# A nanobody against an archaeal L7Ae-family protein

The target is a ribosomal L7Ae/L30e/S12e/Gadd45 family protein from a DPANN group archaeon.

Target sequence: MIFADELKNLQRASKEQNIIIGSKYIKKSLLAKEIDSVFVSKNFYHQKTSLANLLISAGVKINATEMTNFELANHCRKTFPVSIVAVKSQKQ

Starting nanobody, numbered sequentially: QVQLQESGGGLVQPGGSLRLSCAASGSSVRYNDVGWYRQAPGKQREPVAISYLRGREGYAEPVKGRFTISRDNAQNKVYLQMNSLKPEDTAVYYCWLFTLLTLESSWGQGTQVTVSS

Predicted structure:
């Protein structure tokens, strides 16, 4: 699906409560420069969105997991589907 | 509309080498993430090598030091150099492109690599 190291990083961030789920909250955190990377489920794209443009402009690494939103949710320890999740950066 | 065409697969003896090529159209290799996945019989498709536009290349542990991914941005191609091939490398190899503007994955049809004992 993705490389093991990338998955471990997501799982660690989830355990440390250092993730953001949902496009609305991710957009806010991108504008505040609080995002290190994002992970997207397969078939996340439903239509052209402003989120893709913001991610590219911010230089945020986008990890295409090739997982369903249920598989991704499991790795985030969530009981609801997750289509996009961000790992927060440390603020200095 | 993104189309990926793999080539360079075949039958090779253990310890041999192959170079896979992927010709892309409908999107640019230069501005996107590109890579190679493989699927052995009865197994899930797995990542082999990914060239991230933003970041370092990634390799699956079993292929580190043996496989090298590269790009030719001018010809819009992606390559996988496979050295020291082993029977466990036998699989269908798929070219993969992730369009960063749309967050969409595109796949080739695959090329068979067979490493006979």
């Amino acid at each position: 699906m993705i490389f093991a190291d990338e998955l471990k990083n997501l799982q660690r961030a989830s355990k440390e409560q250092n993730i953001i789920i949902g496009s609305k909250y991710i957009k806010k955190s991108l504008l505040a420069k609080e995002i290190d990377s994002v992970f997207v489920s397969k078939n996340f794209y439903h239509q052209k969105t402003s989120l893709a443009n913001l991610l590219i402009s911010a230089g945020v690494k986008i990890n295409a997991t090739e997982m369903t939103n249920f598989e991704l949710a499991n790795h985030c320890r969530k009981t609801f589907p997750v289509s996009i999740v961000a790992v927060k950066s440390q603020k200095q | 509309q993104v189309q990926l065409q793999e080539s360079g697969g075949g039958l090779v003896q253990p310890g041999g080498s192959l170079r896979l090529s992927c010709a892309a159209s409908g999107s640019s290799v230069r501005y996107n993430d590109v890579g190679w996945y493989r699927q052995a019989p009865g197994k899930q498709r797995e990542p082999v090598a990914i060239s991230y536009l933003r970041g370092r290349e990634g390799y699956a542990e079993p292929v580190k030091g043996r496989f090298t991914i590269s790009r030719d941005n001018a010809q819009n191609k992606v390559y996988l150099q496979m050295n020291s091939l082993k029977p466990e490398d036998t699989a269908v190899y798929y070219c993969w492109l992730f369009t960063l503007l749309t967050l969409e994955s595109s796949w080739g049809q695959g090329t068979q690599v067979t490493v006979s004992s």

All structures and binding effects here come from computation, not measurement.

## CDR2 and CDR3 side chains

What happens to binding when the binder carries isoleucine 50 to leucine, phenylalanine 98 to leucine and serine 105 to glycine?

Result: Binding probably deteriorates sharply. In the starting design, Ile50 rests on the target's Phe3, Phe98 lies against its Ile62 and Ala64, and Ser105 hydrogen-bonds to its Glu66. The mutant cannot be placed reliably, and no single mutation can be blamed.

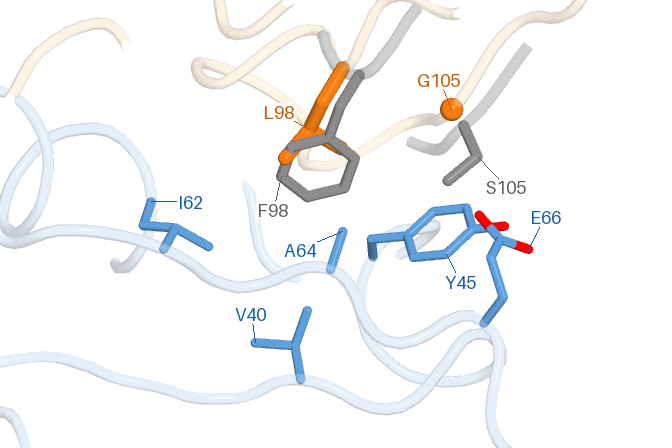
Phenylalanine 98 to leucine and serine 105 to glycine near the target's Ile62, Ala64 and Glu66, with old side chains gray, new ones orange and target residues blue. Only one of the repeated predictions is pictured each time, with dashes for its possible hydrogen bonds; only those that persist from model to model count as bonds in the text.

Should I expect leucine 103 to glutamine to boost binding?

Result: No, expect a steep decline. Leu103 sits against the target's Phe44, Ala52 and Ile62, whereas the mutant finds no convincing pose. A polar amide probably suits this greasy patch poorly.

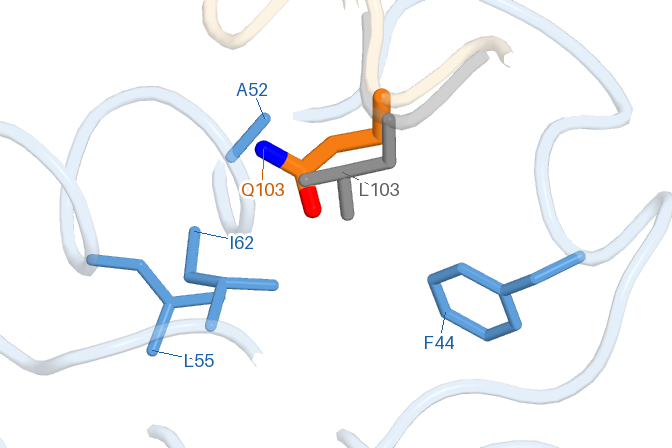
Leucine 103 to glutamine, overlaid on the earlier pose, with the target's Phe44, Ala52, Leu55 and Ile62.

## Around the target's N-terminus

Would I regret ordering glycine 58 to lysine with leucine 101 to arginine?

Result: No, predicted binding improves, making this the running best. Gly58 only grazes the target's Phe3. Lys58 packs against Phe3 and Glu6 and forms salt bridges with Asp5 and Glu6, despite the target's like-charged Lys61 nearby. Position 101 stays marginal, so the lysine is the likelier contributor, though it is not tested alone.

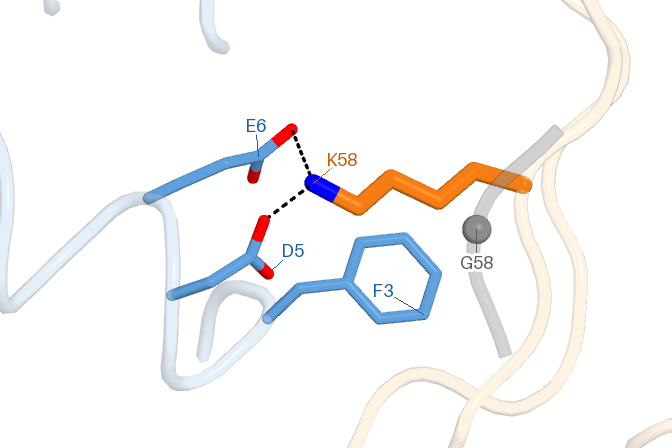
Glycine 58 to lysine beside the target's Phe3, Asp5 and Glu6.

Do lysine 58 to arginine, tyrosine 59 to leucine and serine 105 to asparagine cost us any binding?

Result: Yes, much of the predicted binding is lost. Arg58 keeps both salt bridges but stops packing on the target's Glu6. Position 59 still just brushes Phe3, and Asn105 retains the hydrogen bond to Glu66. These modest changes, with some shifted contacts elsewhere, hardly explain the drop.

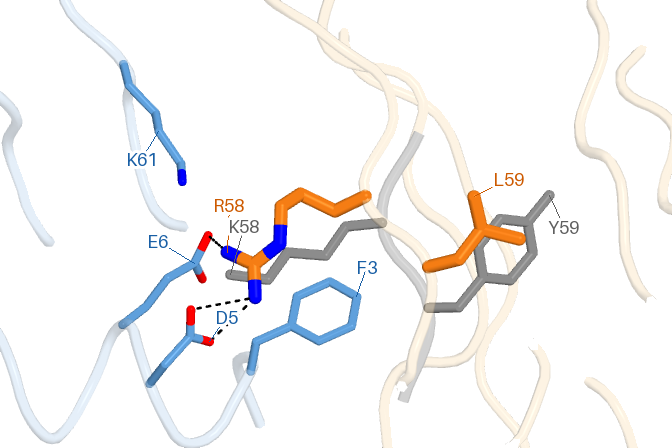
Lysine 58 to arginine and tyrosine 59 to leucine near the target's Phe3, Asp5, Glu6 and Lys61.

## Along the target's Lys61 and Ile62

I only have budget for mutants that improve binding. Does aspartate 33 to glutamine qualify?

Result: It qualifies; computed binding goes up, and this becomes the running best. Asp33 scarcely reaches the target's Ile62. The longer, neutral glutamine lies against that residue and hydrogen-bonds to its backbone, which plausibly explains the gain. The binder's Arg54 also gains backbone hydrogen bonds to the target's Ser57 and Ala58, while its Tyr52 loses a hydrogen bond to Glu6.

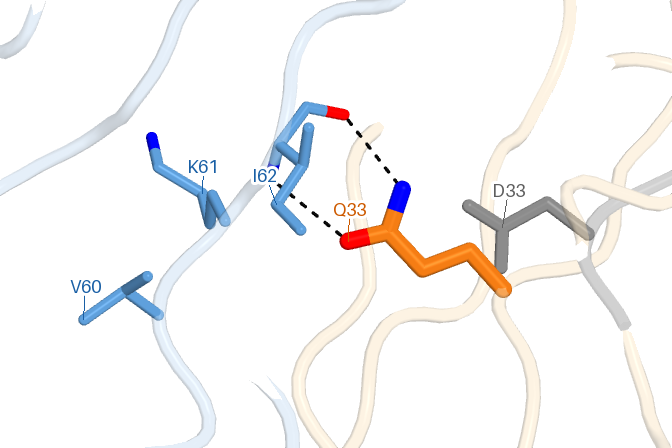
Aspartate 33 to glutamine beside the target's Val60, Lys61 and Ile62.

Any binding benefit from tyrosine 52 to isoleucine?

Result: None; it is a large predicted liability. Tyr52 leans on the target's Lys61, while isoleucine makes no lasting contact. The shorter, branched side chain presumably cannot replace the ring's reach and flat surface.

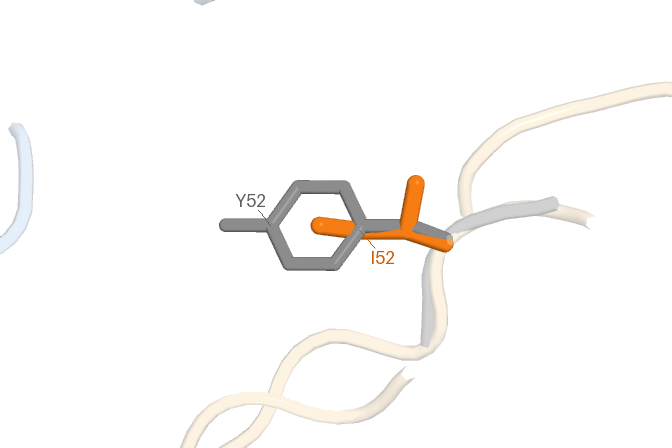
Tyrosine 52 to isoleucine, with the old binder overlaid on the new pose and no target residue near enough to draw.

What happens to binding with tyrosine 52 to lysine and phenylalanine 98 to leucine?

Result: Binding probably deteriorates badly, and no dependable pose emerges. The mutations remove one ring from the target's Lys61 and another from its Val40, Ile62 and Ala64. Lys52 might also repel Lys61, but these effects cannot be separated.

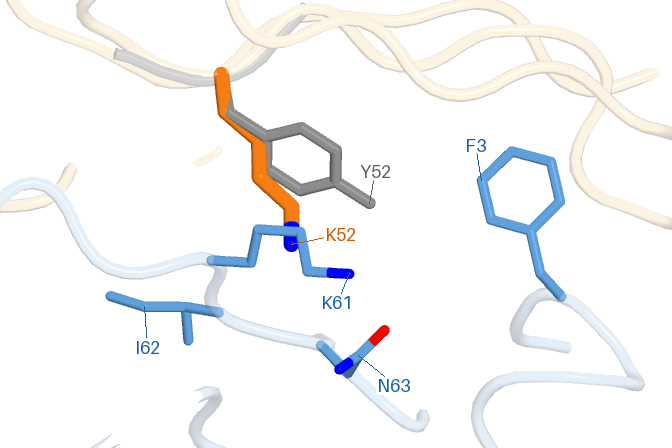
Tyrosine 52 to lysine, overlaid on the earlier pose, near the target's Phe3, Lys61, Ile62 and Asn63.

## The patch around the target's Phe44

Should I expect a boost from tyrosine 31 to threonine, leucine 103 to phenylalanine and glutamate 104 to arginine?

Result: Yes, a boost is likely, and all three mutations enter the running best. Leu103 by now contacts the target's Phe44, His46 and Leu55; Phe103 adds Val40 and Leu51. Position 31 has no steady contact either way, and Arg104 merely skims the target's Tyr45. Fuller hydrophobic packing is a reasonable explanation, although Phe103 is not tested by itself.

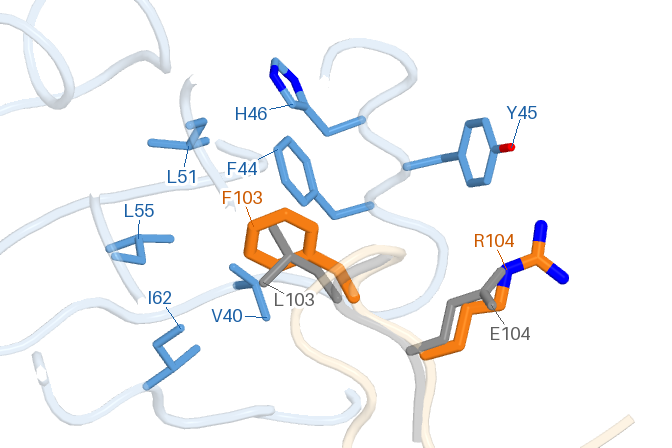
Leucine 103 to phenylalanine and glutamate 104 to arginine among the target's Val40, Phe44, Tyr45, His46, Leu51 and Leu55.

Would I regret ordering isoleucine 50 to tyrosine, tyrosine 52 to histidine and phenylalanine 103 to isoleucine?

Result: Probably; modelled binding gets much worse. Tyr50 adds the target's Met1 to its Phe3 contact, but His52 hardly meets Lys61. Ile103 gives up His46, Leu51 and Leu55 while picking up Ala52. The two smaller side chains may lose more than Tyr50 gains.

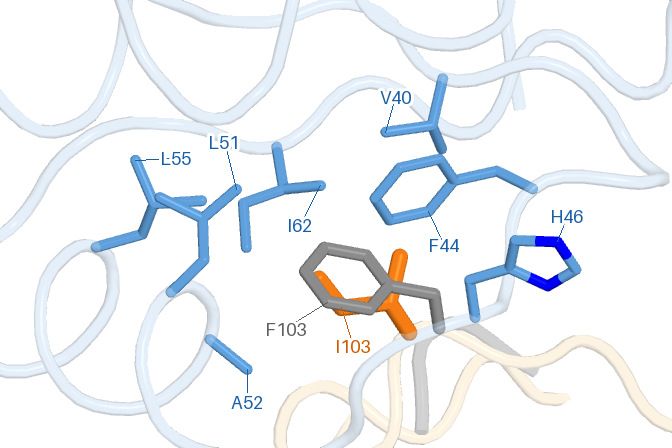
Phenylalanine 103 to isoleucine among the target's Val40, Phe44, His46, Leu51, Ala52 and Leu55.

## From the target's Gly59 to Ala64

Do glutamine 33 to leucine, threonine 99 to aspartate and arginine 101 to leucine cost us any binding?

Result: Yes, the predicted loss is large. Leu33 still touches the target's Ile62, but its side chain cannot hydrogen-bond to the backbone, and the binder's Phe98 slips off Ile62. Positions 99 and 101 make little or no contact before or after. The missing hydrogen bond is a suspect, though not an isolated cause.

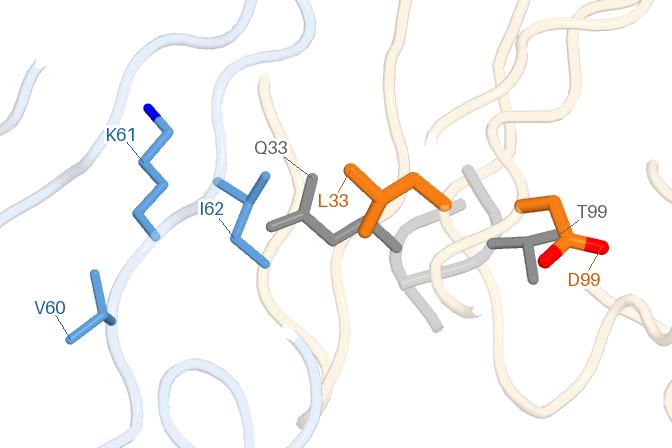
Glutamine 33 to leucine and threonine 99 to aspartate near the target's Val60, Lys61 and Ile62.

On a budget for improvements only, does tyrosine 52 to isoleucine with phenylalanine 98 to histidine qualify?

Result: It doesn't; expected binding goes far down, with no trustworthy pose. Tyr52's support of the target's Lys61 is removed, and a more polar ring replaces the one on Ile62 and Ala64. Ile52 is already damaging alone, so this says little about His98.

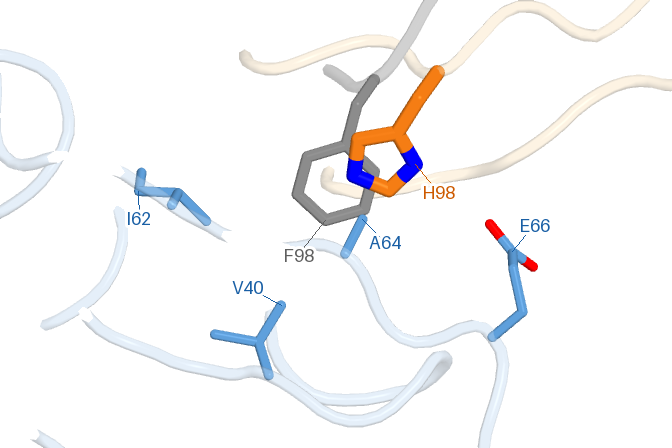
Phenylalanine 98 to histidine near the target's Val40, Ile62, Ala64 and Glu66.

Any binding benefit from tyrosine 52 to leucine with arginine 56 to threonine?

Result: None; the pair is a predicted liability. Tyr52's packing on the target's Lys61 disappears, as does Arg56's hydrogen bond to the Gly59 backbone. Neither replacement holds a contact, probably because both are too short.

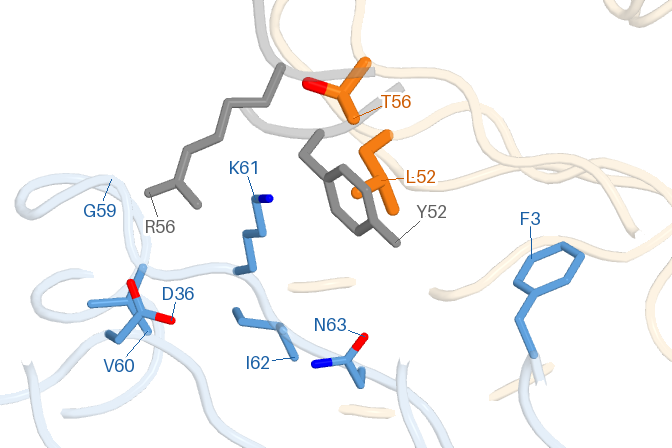
Tyrosine 52 to leucine and arginine 56 to threonine near the target's Gly59, Val60 and Lys61.

## Packing contacts of the binder's loops

What happens to binding with isoleucine 50 to leucine and phenylalanine 103 to isoleucine?

Result: Binding probably deteriorates. Leu50 keeps the contact with the target's Phe3. Ile103 retains Val40, Phe44, His46 and Leu51 but loses Leu55. This fits a preference for a larger side chain at 103, although Leu50 may share the blame.

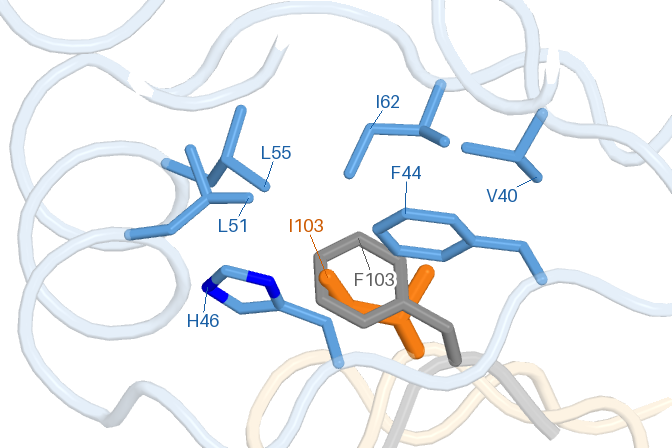
Phenylalanine 103 to isoleucine beside the target's Val40, Phe44, His46, Leu51 and Leu55.

Should I expect leucine 100 to valine with arginine 104 to tyrosine to boost binding?

Result: No, expect essentially no change, so the running best stands. Val100 covers the target's Ile56 and Ile62 as leucine does, and Tyr104 gives up only a glancing touch on Tyr45. A smaller hydrophobic residue seems adequate at 100.

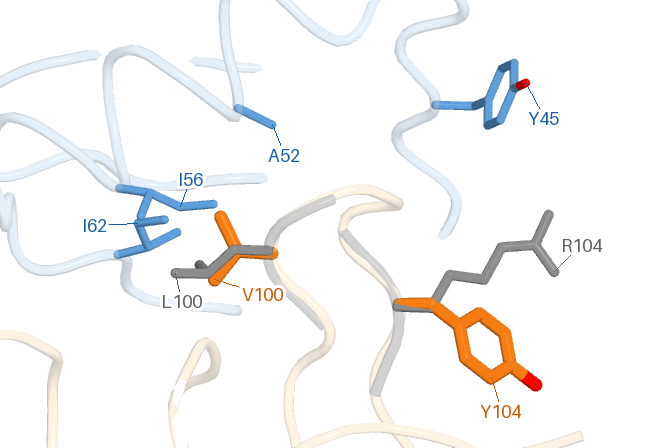
Leucine 100 to valine and arginine 104 to tyrosine near the target's Tyr45, Ala52, Ile56 and Ile62.

Is tyrosine 52 to aspartate something I'd regret ordering?

Result: Probably; computed binding gets worse. Aspartate could in principle pair with the target's Lys61, but it forms no stable contact where tyrosine packed. The binder's Gln33 also stops packing on Ile62. Reach appears to matter more than opposite charge, though the contacts do not explain why aspartate hurts less than isoleucine.

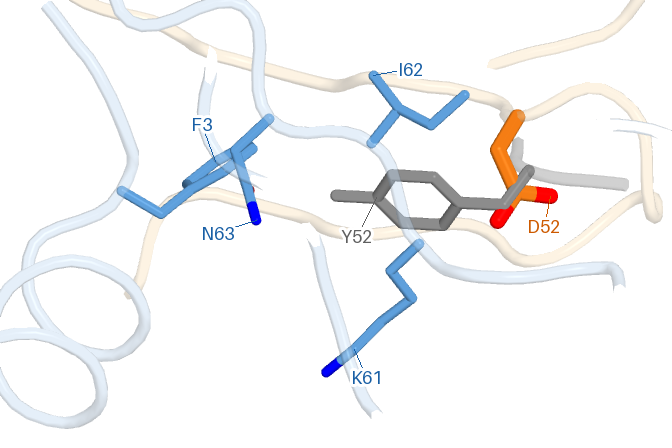
Tyrosine 52 to aspartate near the target's Phe3, Lys61, Ile62 and Asn63.

Do glutamine 33 to tryptophan, leucine 100 to glutamate and arginine 104 to leucine cost us any binding?

Result: Yes, predicted binding falls heavily, and the mutant has no credible pose. Trp33 replaces the amide bonded to the target's Ile62 backbone with a bulky ring. Glu100 puts a charge where leucine met Ile56 and Ile62. Either could be responsible, while Arg104 had little contact to lose.

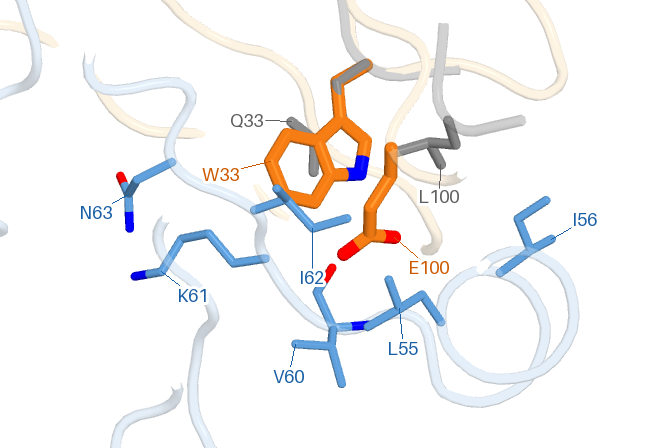
Glutamine 33 to tryptophan and leucine 100 to glutamate, overlaid on the earlier pose, near the target's Ile56, Val60, Lys61 and Ile62.

## The whole interface

The overall best carries Thr31, Gln33, Lys58, Arg101, Phe103 and Arg104. It has a confidently modelled interface and is predicted to bind far better than the starting design.

Final sequence: QVQLQESGGGLVQPGGSLRLSCAASGSSVRTNQVGWYRQAPGKQREPVAISYLRGREKYAEPVKGRFTISRDNAQNKVYLQMNSLKPEDTAVYYCWLFTLRTFRSSWGQGTQVTVSS

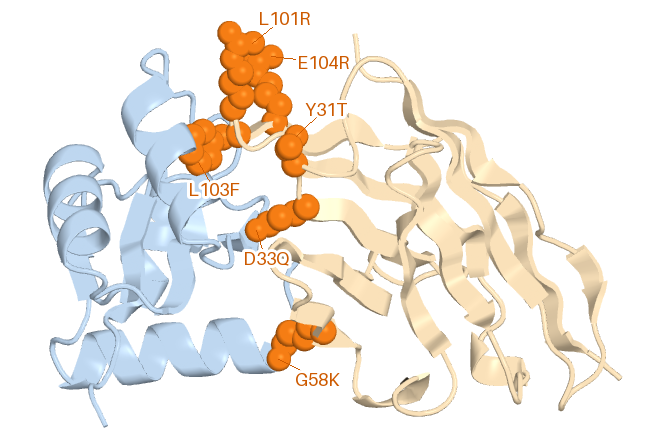
The final complex, with the target pale blue, the binder pale orange and mutated side chains as orange spheres.

What does this target want from a binder?

The predictions favor hydrophobic CDR3 side chains: Phe103 in the patch around the target's Phe44, Phe98 over Ile62 and Ala64, and leucine or valine at 100 against Ile56 and Ile62. They also favor polar groups that reach the target's backbone, with Gln33 bonding to Ile62, and Arg54 and Arg56 to the stretch from Ser57 to Gly59.

The binder's Tyr52 belongs against the target's Lys61, and Lys58 suits the acidic Asp5 and Glu6. Binder Ile50 on Phe3 and Ser105 at Glu66 persist, though neither is tested alone. Binder positions 31, 101 and 104 make little direct contact.

The clearest things to avoid are replacing Tyr52 and putting a polar residue such as glutamine at 103. Combinations that replace Phe98 or Gln33, or shrink Phe103, are also predicted to bind less well.